# Recognizing the Pan1 EH domain with an antibody Fv

A surface that mixes hydrophobic side chains with arginines poses a double problem. Covering nonpolar groups releases water favorably, but covering a charge is costly unless the partner replaces the lost hydration. The EH domain of the actin cytoskeleton-regulatory complex protein Pan1 from Aspergillus fumigatus presents such a site, built mostly from helices.

Target sequence: DQAKFEQLFKSAVGDSQTMDGEKAKELLLRSRLPGSELSKIWVLSDTTKSGQLFFPEFALAMYLCNLRITGRELPSTLPDKIKNEVSGM

Starting antibody Fv: VH: QVQLVQSGAEVKKPGASVKVSCKASGYTVTEDDMNWMRQAPGQGLEWMGWINPILGYITYADKFQGRVTFTLDTSISTAYMELSRLRSDDTAVYYCARLKFVTFDGGSAADIWGQGTLVTVSS VL: DVVMTQSPLSLPVTLGQPASISCRSSQSLVDSEGTSSLHWYLQKPGQSPQLLIYLASNRYSGVPDRFSGSGSGTDFTLKISRVEAEDVGVYYCMQTLQLPTTFGQGTKLEIK

The predicted pose of the binder on its target:
């Protein structure tokens, strides 16, 4: 749910617009997914390669966690359409 | 001040269901996962499962799979545990607890506990 | 399931004296990053459990420094350097490395 993700993101970053990697790792660990999968999710989600996540990238990370939690496979790379949409925001 | 306040004691007959509420205050209920546990009279603690409110997934202990349901109403900061097809050996104090200190392999410690809800199942 | 075994099960102590509680797990509790997923709780009479020590040795906020935890792997110890009247209750260890999470059977501390 986008509203839940927005609330979590805002509480985690406060007045900042980005979530650093350490805070993101903490939140991703709550998925209870193996660390190797969380590493893949991080790489896919950090579309700007900045080591920090804006909200669209954070929301993507949450979506990718949900794919794995429901038994679906992660993509090896993001489709260009999705990558442009997330990073252009 | 962070608090979890549970609904009052219940007396049920075998075969019935019970729904225990757990109201959170002093924090945003979606910030942390929630644990459900129980303690039979004179016995130790038994884990029933947990809910991740952000991703909406739930893990039930195998023993309770098929009989227990966890739900969350974020609009009133309240979590629920419903246990169906009650048996006399379900008599216990039921607890909700906030989870903190998540580890790399997914373990967590319960730091704030509700006061407990006694459910008595008797014929 | 990981079996948690506490000893002693009954621990009468004189006020002001030290106390020590042992907890042993049937399997190692060390996770992939070297952290022991073992926690200690106190359940005072008529109350819900309260967290004392998390991840083997970290004292939870507000817990007096007379409480300490140690150990790694399969053997863990909770120590109280000087027992006070308010320390009466049942102490539980809890492992959270493997599902289902499991608890020791409890150690009842009483003032004699």
């Amino acid at each position: 749910d986008q509203a839940k993700f927005e609330q979590l993101f805002k509480s985690a970053v406060g007045d900042s617009q980005t979530m650093d990697g350490e805070k993101a790792k903490e939140l991703l660990l709550r998925s209870r997914l193996p660390g190797s999968e969380l590493s893949k999710i991080w790489v896919l989600s950090d579309t700007t390669k900045s080591g920090q996540l804006f909200f669209p990238e954070f929301a993507l990370a949450m979506y990718l966690c949900n794919l794995r939690i429901t038994g679906r496979e992660l993509p090896s790379t993001l489709p260009d359409k999705i990558k442009n949409e997330v990073s252009g925001m | 001040q962070v608090q979890l306040v549970q609904s009052g004691a219940e007396v049920k007959k075998p075969g019935a269901s019970v729904k225990v509420s757990c109201k959170a205050s002093g924090y945003t209920v979606t910030e942390d996962d929630m644990n459900w546990m129980r303690q039979a009279p004179g016995q130790g603690l038994e884990w029933m499962g947990w809910i991740n409110p952000i991703l909406g997934y739930i893990t039930y202990a195998d023993k309770f799979q098929g009989r227990v349901t966890f739900t969350l109403d974020t609009s009133i900061s309240t979590a629920y545990m419903e246990l169906s097809r009650l048996r006399s050996d379900d008599t216990a104090v039921y607890y909700c607890a906030r989870l903190k200190f998540v580890t790399f392999d997914g373990g967590s410690a319960a730091d704030i506990w509700g006061q407990g809800t006694l459910v008595t199942v008797s014929s | 399931d990981v079996v948690m075994t506490q000893s002693p099960l009954s621990l009468p102590v004189t006020l002001g004296q030290p106390a020590s509680i042992s907890c042993r797990s049937s399997q190692s509790l060390v996770d992939s990053e070297g952290t022991s997923s073992l926690h200690w709780y106190l359940q005072k009479p008529g109350q819900s459990p309260q967290l004392l020590i998390y991840l083997a040795s970290n004292r939870y906020s507000g817990v007096p420094d007379r409480f300490s935890g140690s150990g790694s792997g399969t053997d863990f110890t909770l120590k109280i350097s000087r027992v006070e009247a308010e320390d009466v209750g049942v102490y539980y260890c809890m492992q959270t490395l493997q599902l289902p999470t499991t608890f020791g059977q409890g150690t009842k501390l009483e003032i004699k």

All structures and shifts in binding described here are predictions, and none is a measurement. Binder residues carry HC for the heavy chain or LC for the light chain, and unprefixed residues belong to the target. Numbering runs sequentially along each chain.

At the start, HC D33 forms salt bridges with R30, in a helix, and R32, in a loop. HC N52 hydrogen-bonds to the R30 backbone, and HC W50 lies against R32. HC I54, HC L55 and HC Y57, in CDR-H2, cover a patch that includes F5, L8, M62 and I69. Each candidate is made from and compared with the template, the best design so far.

## 1. HC F101R

HC F101R, in CDR-H3, is predicted to be harmful. The phenylalanine has no consistent target contact, and the arginine variant cannot be placed reliably, so the contacts do not explain the loss. The starting design remains the template.

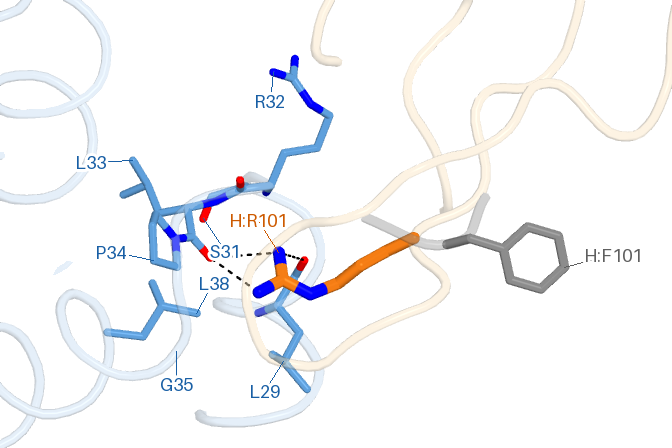
HC F101R near target L29, S31 and R32, with the old binder laid onto the new pose, the old side chain gray, the new one orange and the target blue. Dashes in these pictures mark polar contacts in a single prediction; the text goes by what most predictions agree on, which may be fewer bonds.

## 2. HC Y57L + F101R + S108V

With HC Y57L + F101R + S108V, predicted binding is weaker. The candidate gives up the hydroxyls through which HC Y57 bonds to the backbone of R30 and S31, and HC S108 to R32. Its pose is uncertain, and since HC F101R is unfavorable alone, the other changes need not be at fault.

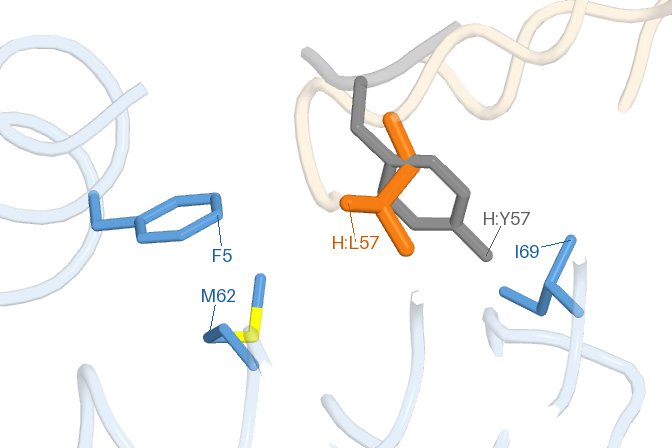
HC Y57L with target F5, M62 and I69, the old binder overlaid on the new pose.

## 3. HC E31D + I54L + Y57L + D105S

The candidate HC E31D + I54L + Y57L + D105S ranks higher and becomes the template. In CDR-H1, HC D31 keeps the backbone hydrogen bond to R30, and now also touches L8 and bonds to S11. HC L54 retains the packing against K4, F5 and L8 and adds a backbone hydrogen bond to K4. HC L57 loses the tyrosine's hydrogen bonds but still covers S31 and I69, suggesting that nonpolar contact suffices there.

HC position 105 has no lasting contact before or after. Elsewhere, HC V102 reaches E26 and HC L55 leaves M62. No single change can be credited with the gain.

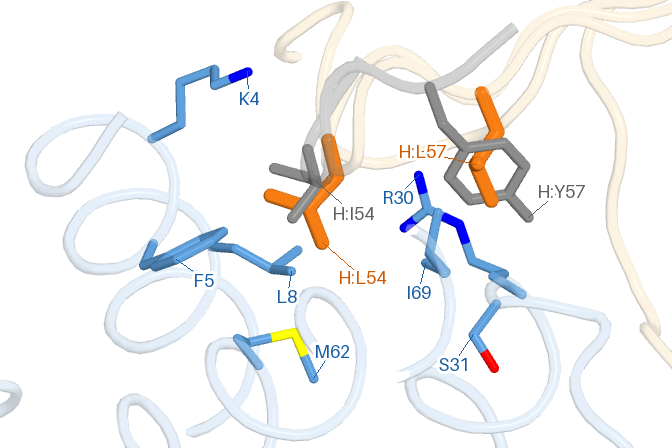
HC I54L + Y57L among target K4, F5, L8, S31 and I69.

## 4. HC L57F + HC V102I + LC Y60F

Combining HC L57F + HC V102I + LC Y60F makes predicted binding much weaker. The heavy-chain changes enlarge side chains already in contact, HC L57 with S31 and I69, and HC V102 with E26 and L29. LC Y60, in CDR-L2, has no regular partner. Crowding is plausible, but there is no dependable pose to confirm it.

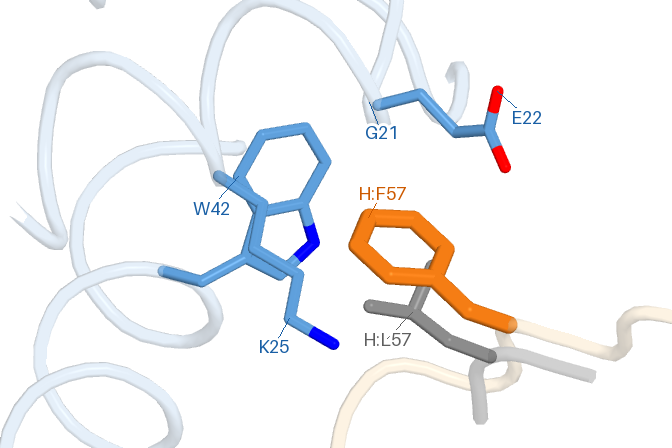
HC L57F with target G21, E22, K25 and W42, the old binder overlaid on the new pose.

## 5. HC V29I + L57F + F101Y + V102P

HC V29I + L57F + F101Y + V102P ranks lower. Neither HC V29 nor HC F101 engages the target steadily, whereas the other two positions do. A ring again replaces HC L57, and proline may distort CDR-H3 where HC V102 meets E26 and L29. Both explanations are tentative because the new geometry is unresolved.

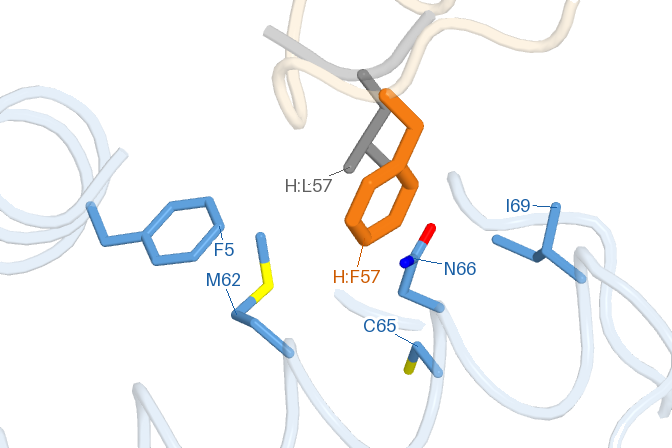
HC L57F with target F5, M62, C65, N66 and I69, the old binder overlaid on the new pose.

## 6. HC D33E

The single change HC D33E is predicted to be very harmful. In the template, this CDR-H1 aspartate rests against R30 and pairs with both R30 and R32. Glutamate keeps the charge but adds a methylene, and no convincing pose emerges. The likely lesson is that the carboxylate's reach matters as well as its charge.

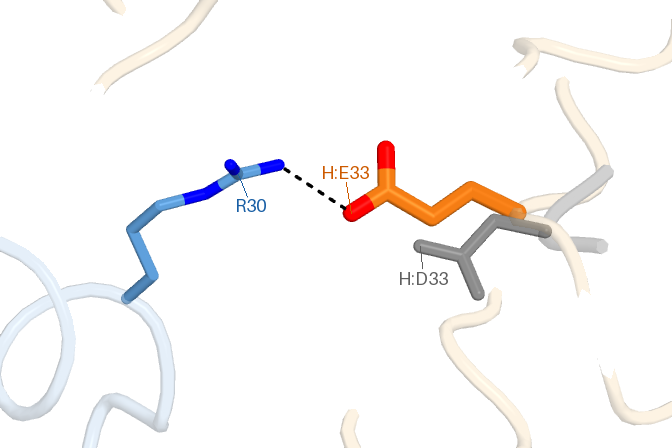
HC D33E beside target R30, the old binder overlaid on the new pose.

## 7. HC T28S + V102W + T103Y

Under HC T28S + V102W + T103Y, predicted binding is far weaker. HC T28 only grazes Q7, and HC T103 grazes L29, while HC V102 sits against E26 and L29. Adjacent aromatic rings may be too bulky for this stretch of CDR-H3, although their placement is unknown.

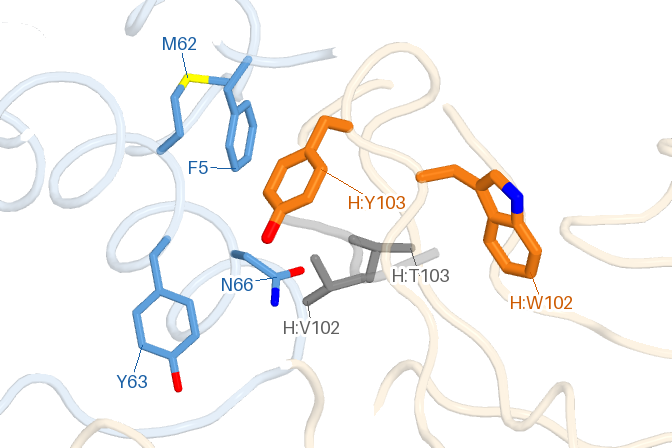
HC V102W + T103Y with target F5, M62, Y63 and N66, the old binder overlaid on the new pose.

## 8. HC T28N + T30Y + N52W + T103M

The set HC T28N + T30Y + N52W + T103M ranks far lower. HC N52 hydrogen-bonds to R30, including its backbone, and HC T30 makes a backbone bond to the same residue. The other two threonines are peripheral. Exchanging a small amide for an indole could disrupt this polar network, but the pose is doubtful and the change is not isolated.

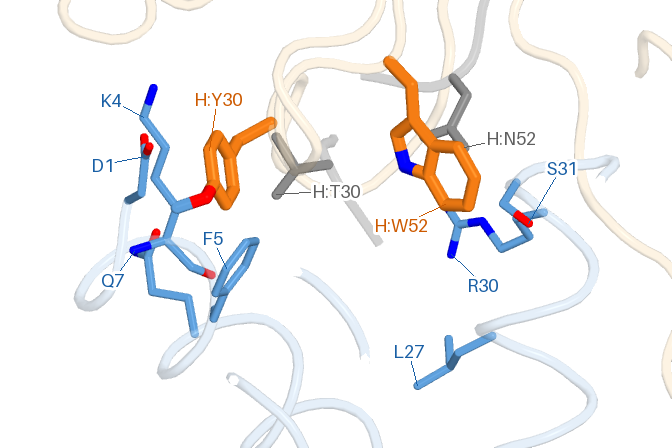
HC T30Y + N52W with target K4, F5, Q7, R30 and S31.

## 9. HC L57Y + V102F + T103S + S108W

Together, HC L57Y + V102F + T103S + S108W are predicted to be strongly harmful. Tyrosine returns to the position facing S31 and I69, while large rings replace HC V102, beside E26 and L29, and HC S108, which brushes R32. HC T103 has only a glancing contact to lose. Excess volume is a reasonable inference, though the new contacts cannot be assigned.

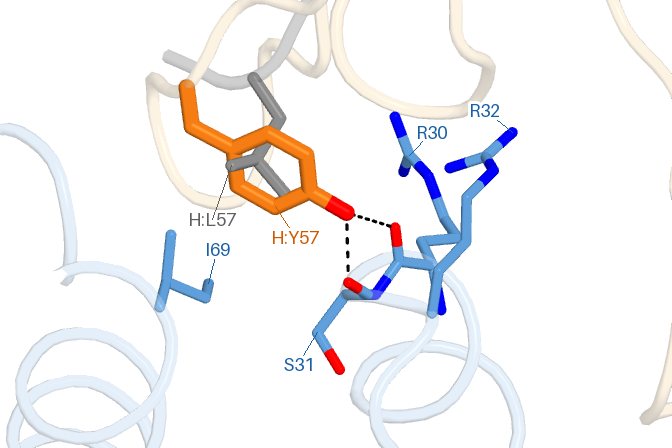
HC L57Y with target R30, S31, R32 and I69.

## 10. HC D31Y

HC D31Y ranks slightly higher and is carried into the template. The aspartate's hydrogen bond to S11 gives way to one with the Q7 backbone, and the ring spreads over Q7, L8 and S11. The backbone bond to R30 persists, and HC V102 now touches R30 too. Somewhat broader packing, with one polar contact traded for another, would fit the small gain.

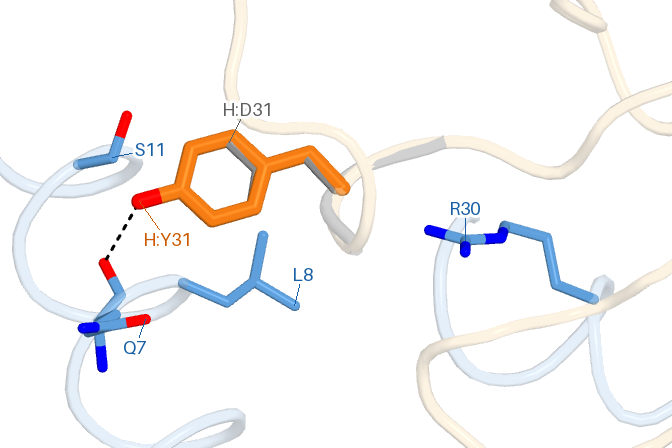
HC D31Y with target Q7, L8, S11 and R30.

## 11. HC P53D

With HC P53D, predicted binding is much weaker. HC P53 makes a backbone hydrogen bond to K4 and lies between HC N52 and the leucines of CDR-H2. Aspartate removes a conformational restraint and puts a charge beside hydrophobic residues. Either could matter, and the unreliable pose cannot distinguish them.

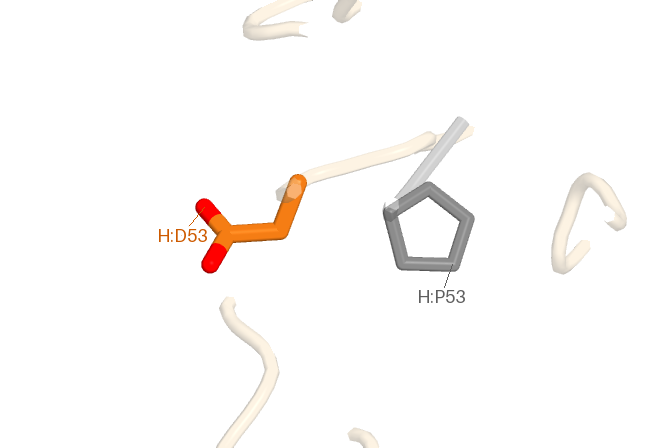
HC P53D, the old binder overlaid on the new pose, with no target residue close enough to draw.

## 12. HC W50G + N52Q + L54V + L57S

The CDR-H2 candidate HC W50G + N52Q + L54V + L57S ranks much lower. It deletes the ring against R32, lengthens the amide bonded to the R30 backbone, and shortens the leucines covering F5, L8, S31 and I69. No trustworthy arrangement results. Lost packing probably contributes, but each change's share is unknown.

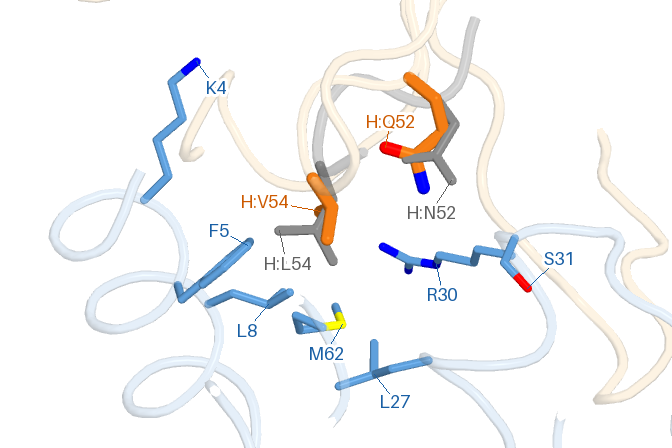
HC N52Q + L54V with target K4, F5, L8, R30 and S31.

## 13. HC Y31D + HC F101R + LC T101D

HC Y31D + HC F101R + LC T101D is predicted to be harmful. Two previously unengaged positions form salt bridges: HC R101 with E26, and LC D101, in CDR-L3, with R32. However, HC D31 lacks the tyrosine's contacts with Q7, L8 and S11.

The pose also shifts, bringing HC W50 against S31, and HC L54 and HC L55 against R30. HC D33 loses its bridge to R32 and its packing with R30, and HC P53 loses its bond to K4. The new ion pairs apparently fail to repay these losses.

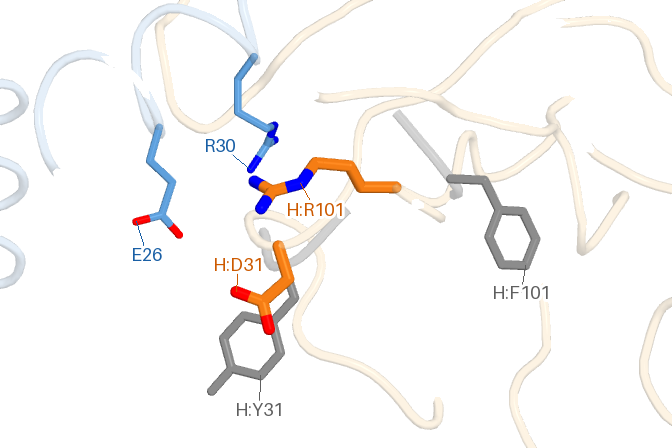
HC Y31D + F101R with target E26 and R30, the old binder overlaid on the new pose.

## 14. HC Y31D + HC S108V + LC T101D

The combination HC Y31D + HC S108V + LC T101D is predicted to be harmless, with no gain, and the template stays. HC V108 packs against R32, which serine only skims, and LC D101 pairs with that arginine. The pose shifts much as in candidate 13, with HC D33 releasing R32 and HC D31 keeping only the backbone bond to R30. Gains and losses appear to cancel.

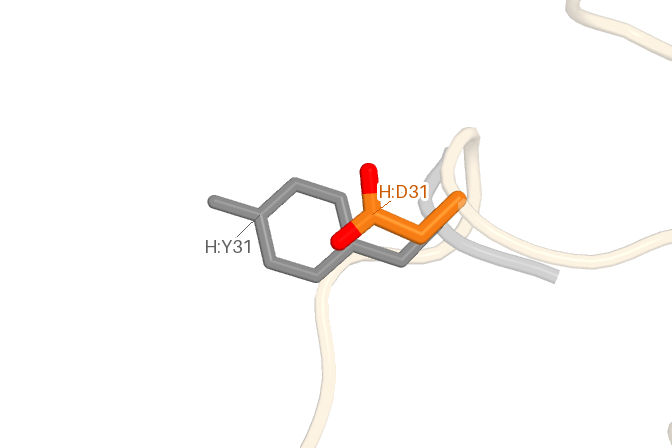
HC Y31D, the old binder overlaid on the new pose, with no target residue within drawing range.

## 15. HC F101R + HC S108V + LC T101D

With HC F101R + HC S108V + LC T101D, predicted binding is stronger, and all three changes enter the template. R32 gains packing from HC V108 and a salt bridge from LC D101, a pairing suited to arginine's hydrocarbon stem and charged tip. HC R101 lies against R30, making a contact that phenylalanine lacks, although it brings like charges close.

In the shifted pose, HC W50 meets S31, and HC L54 and HC L55 meet R30. HC D33 loses its packing and salt bridge with R30, and HC Y31 leaves L8. Since HC F101R is unfavorable alone in the starting design, its effect seems to depend on its surroundings.

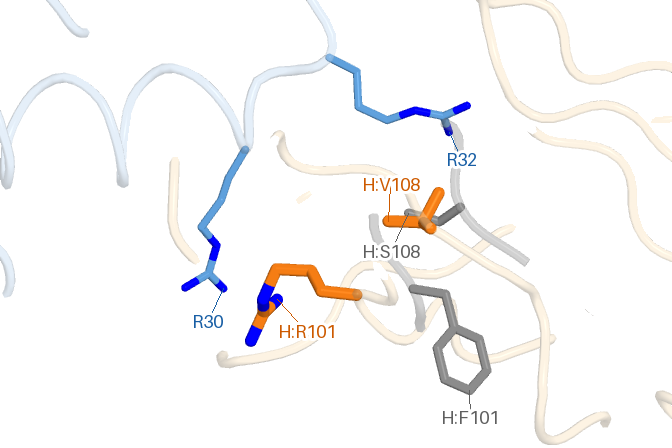
HC F101R + S108V with target R30 and R32, the old binder overlaid on the new pose.

## 16. HC Y31D

HC Y31D leaves predicted binding about unchanged, so the template keeps tyrosine. Either residue now makes only a backbone hydrogen bond to R30, which would explain the indifference. This candidate differs from the lower-ranking candidate 13 only by HC S108V, which indirectly supports a benefit from valine in this setting.

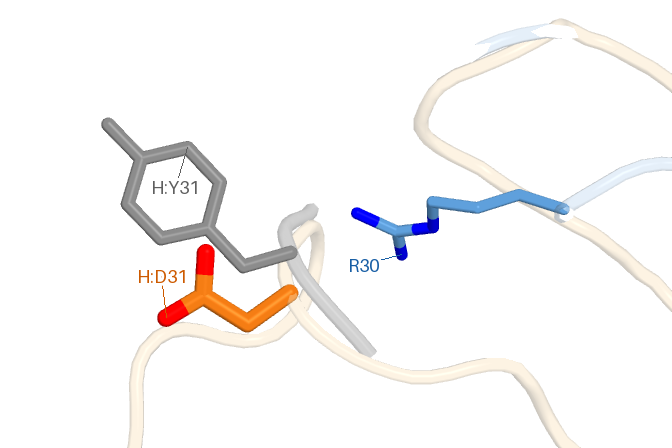
HC Y31D beside target R30.

## 17. HC R101D

The charge reversal HC R101D ranks about level with the template and is not adopted. Aspartate still lies against R30, without the like-charge contact. HC D33 regains its salt bridge to R30, while HC L54 loses contact with it. These effects may offset each other, and a positive charge appears unnecessary here.

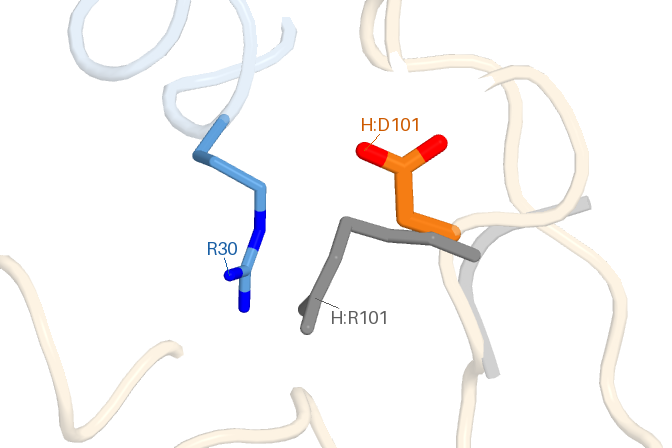
HC R101D beside target R30.

## What the target asks of a binder

The best design overall is candidate 15: VH: QVQLVQSGAEVKKPGASVKVSCKASGYTVTYDDMNWMRQAPGQGLEWMGWINPLLGLITYADKFQGRVTFTLDTSISTAYMELSRLRSDDTAVYYCARLKRVTFSGGVAADIWGQGTLVTVSS VL: DVVMTQSPLSLPVTLGQPASISCRSSQSLVDSEGTSSLHWYLQKPGQSPQLLIYLASNRYSGVPDRFSGSGSGTDFTLKISRVEAEDVGVYYCMQTLQLPDTFGQGTKLEIK

It carries HC E31Y + I54L + Y57L + F101R + D105S + S108V and LC T101D. It ranks far higher than the start, and its modelled interface is of moderate confidence.

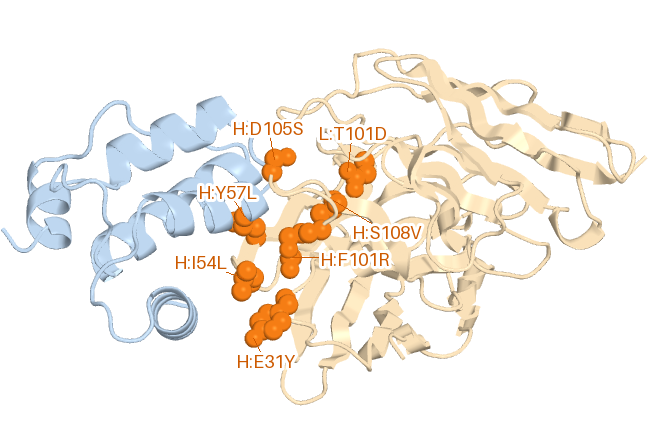
The final complex, target pale blue and binder pale orange, with side chains that differ from the start as orange spheres.

The predictions favor a binder that encloses the target segment from R30 to R32. At R32, they favor a carboxylate at LC D101 together with nonpolar packing from HC W50, HC V108 and LC L99, supported by a backbone hydrogen bond from LC T96. At R30, they favor keeping the small amide of HC N52 bonded to the backbone. Aliphatic side chains suit the neighboring helical surface: HC L54 meets L8, HC L55 meets M62, and HC L57 covers C65, N66 and I69. In the final pose, HC positions 31 and 101 are more permissive, each accepting aspartate.

The predictions argue most directly against lengthening HC D33 to glutamate or replacing HC P53 with aspartate. On the less specific evidence of combined changes, they also disfavor stripping side chains from CDR-H2 and placing aromatic rings at HC positions 52, 57, 102 or 108. Added salt bridges do not by themselves ensure a higher rank, and the favored arrangement joins charge pairing with close packing.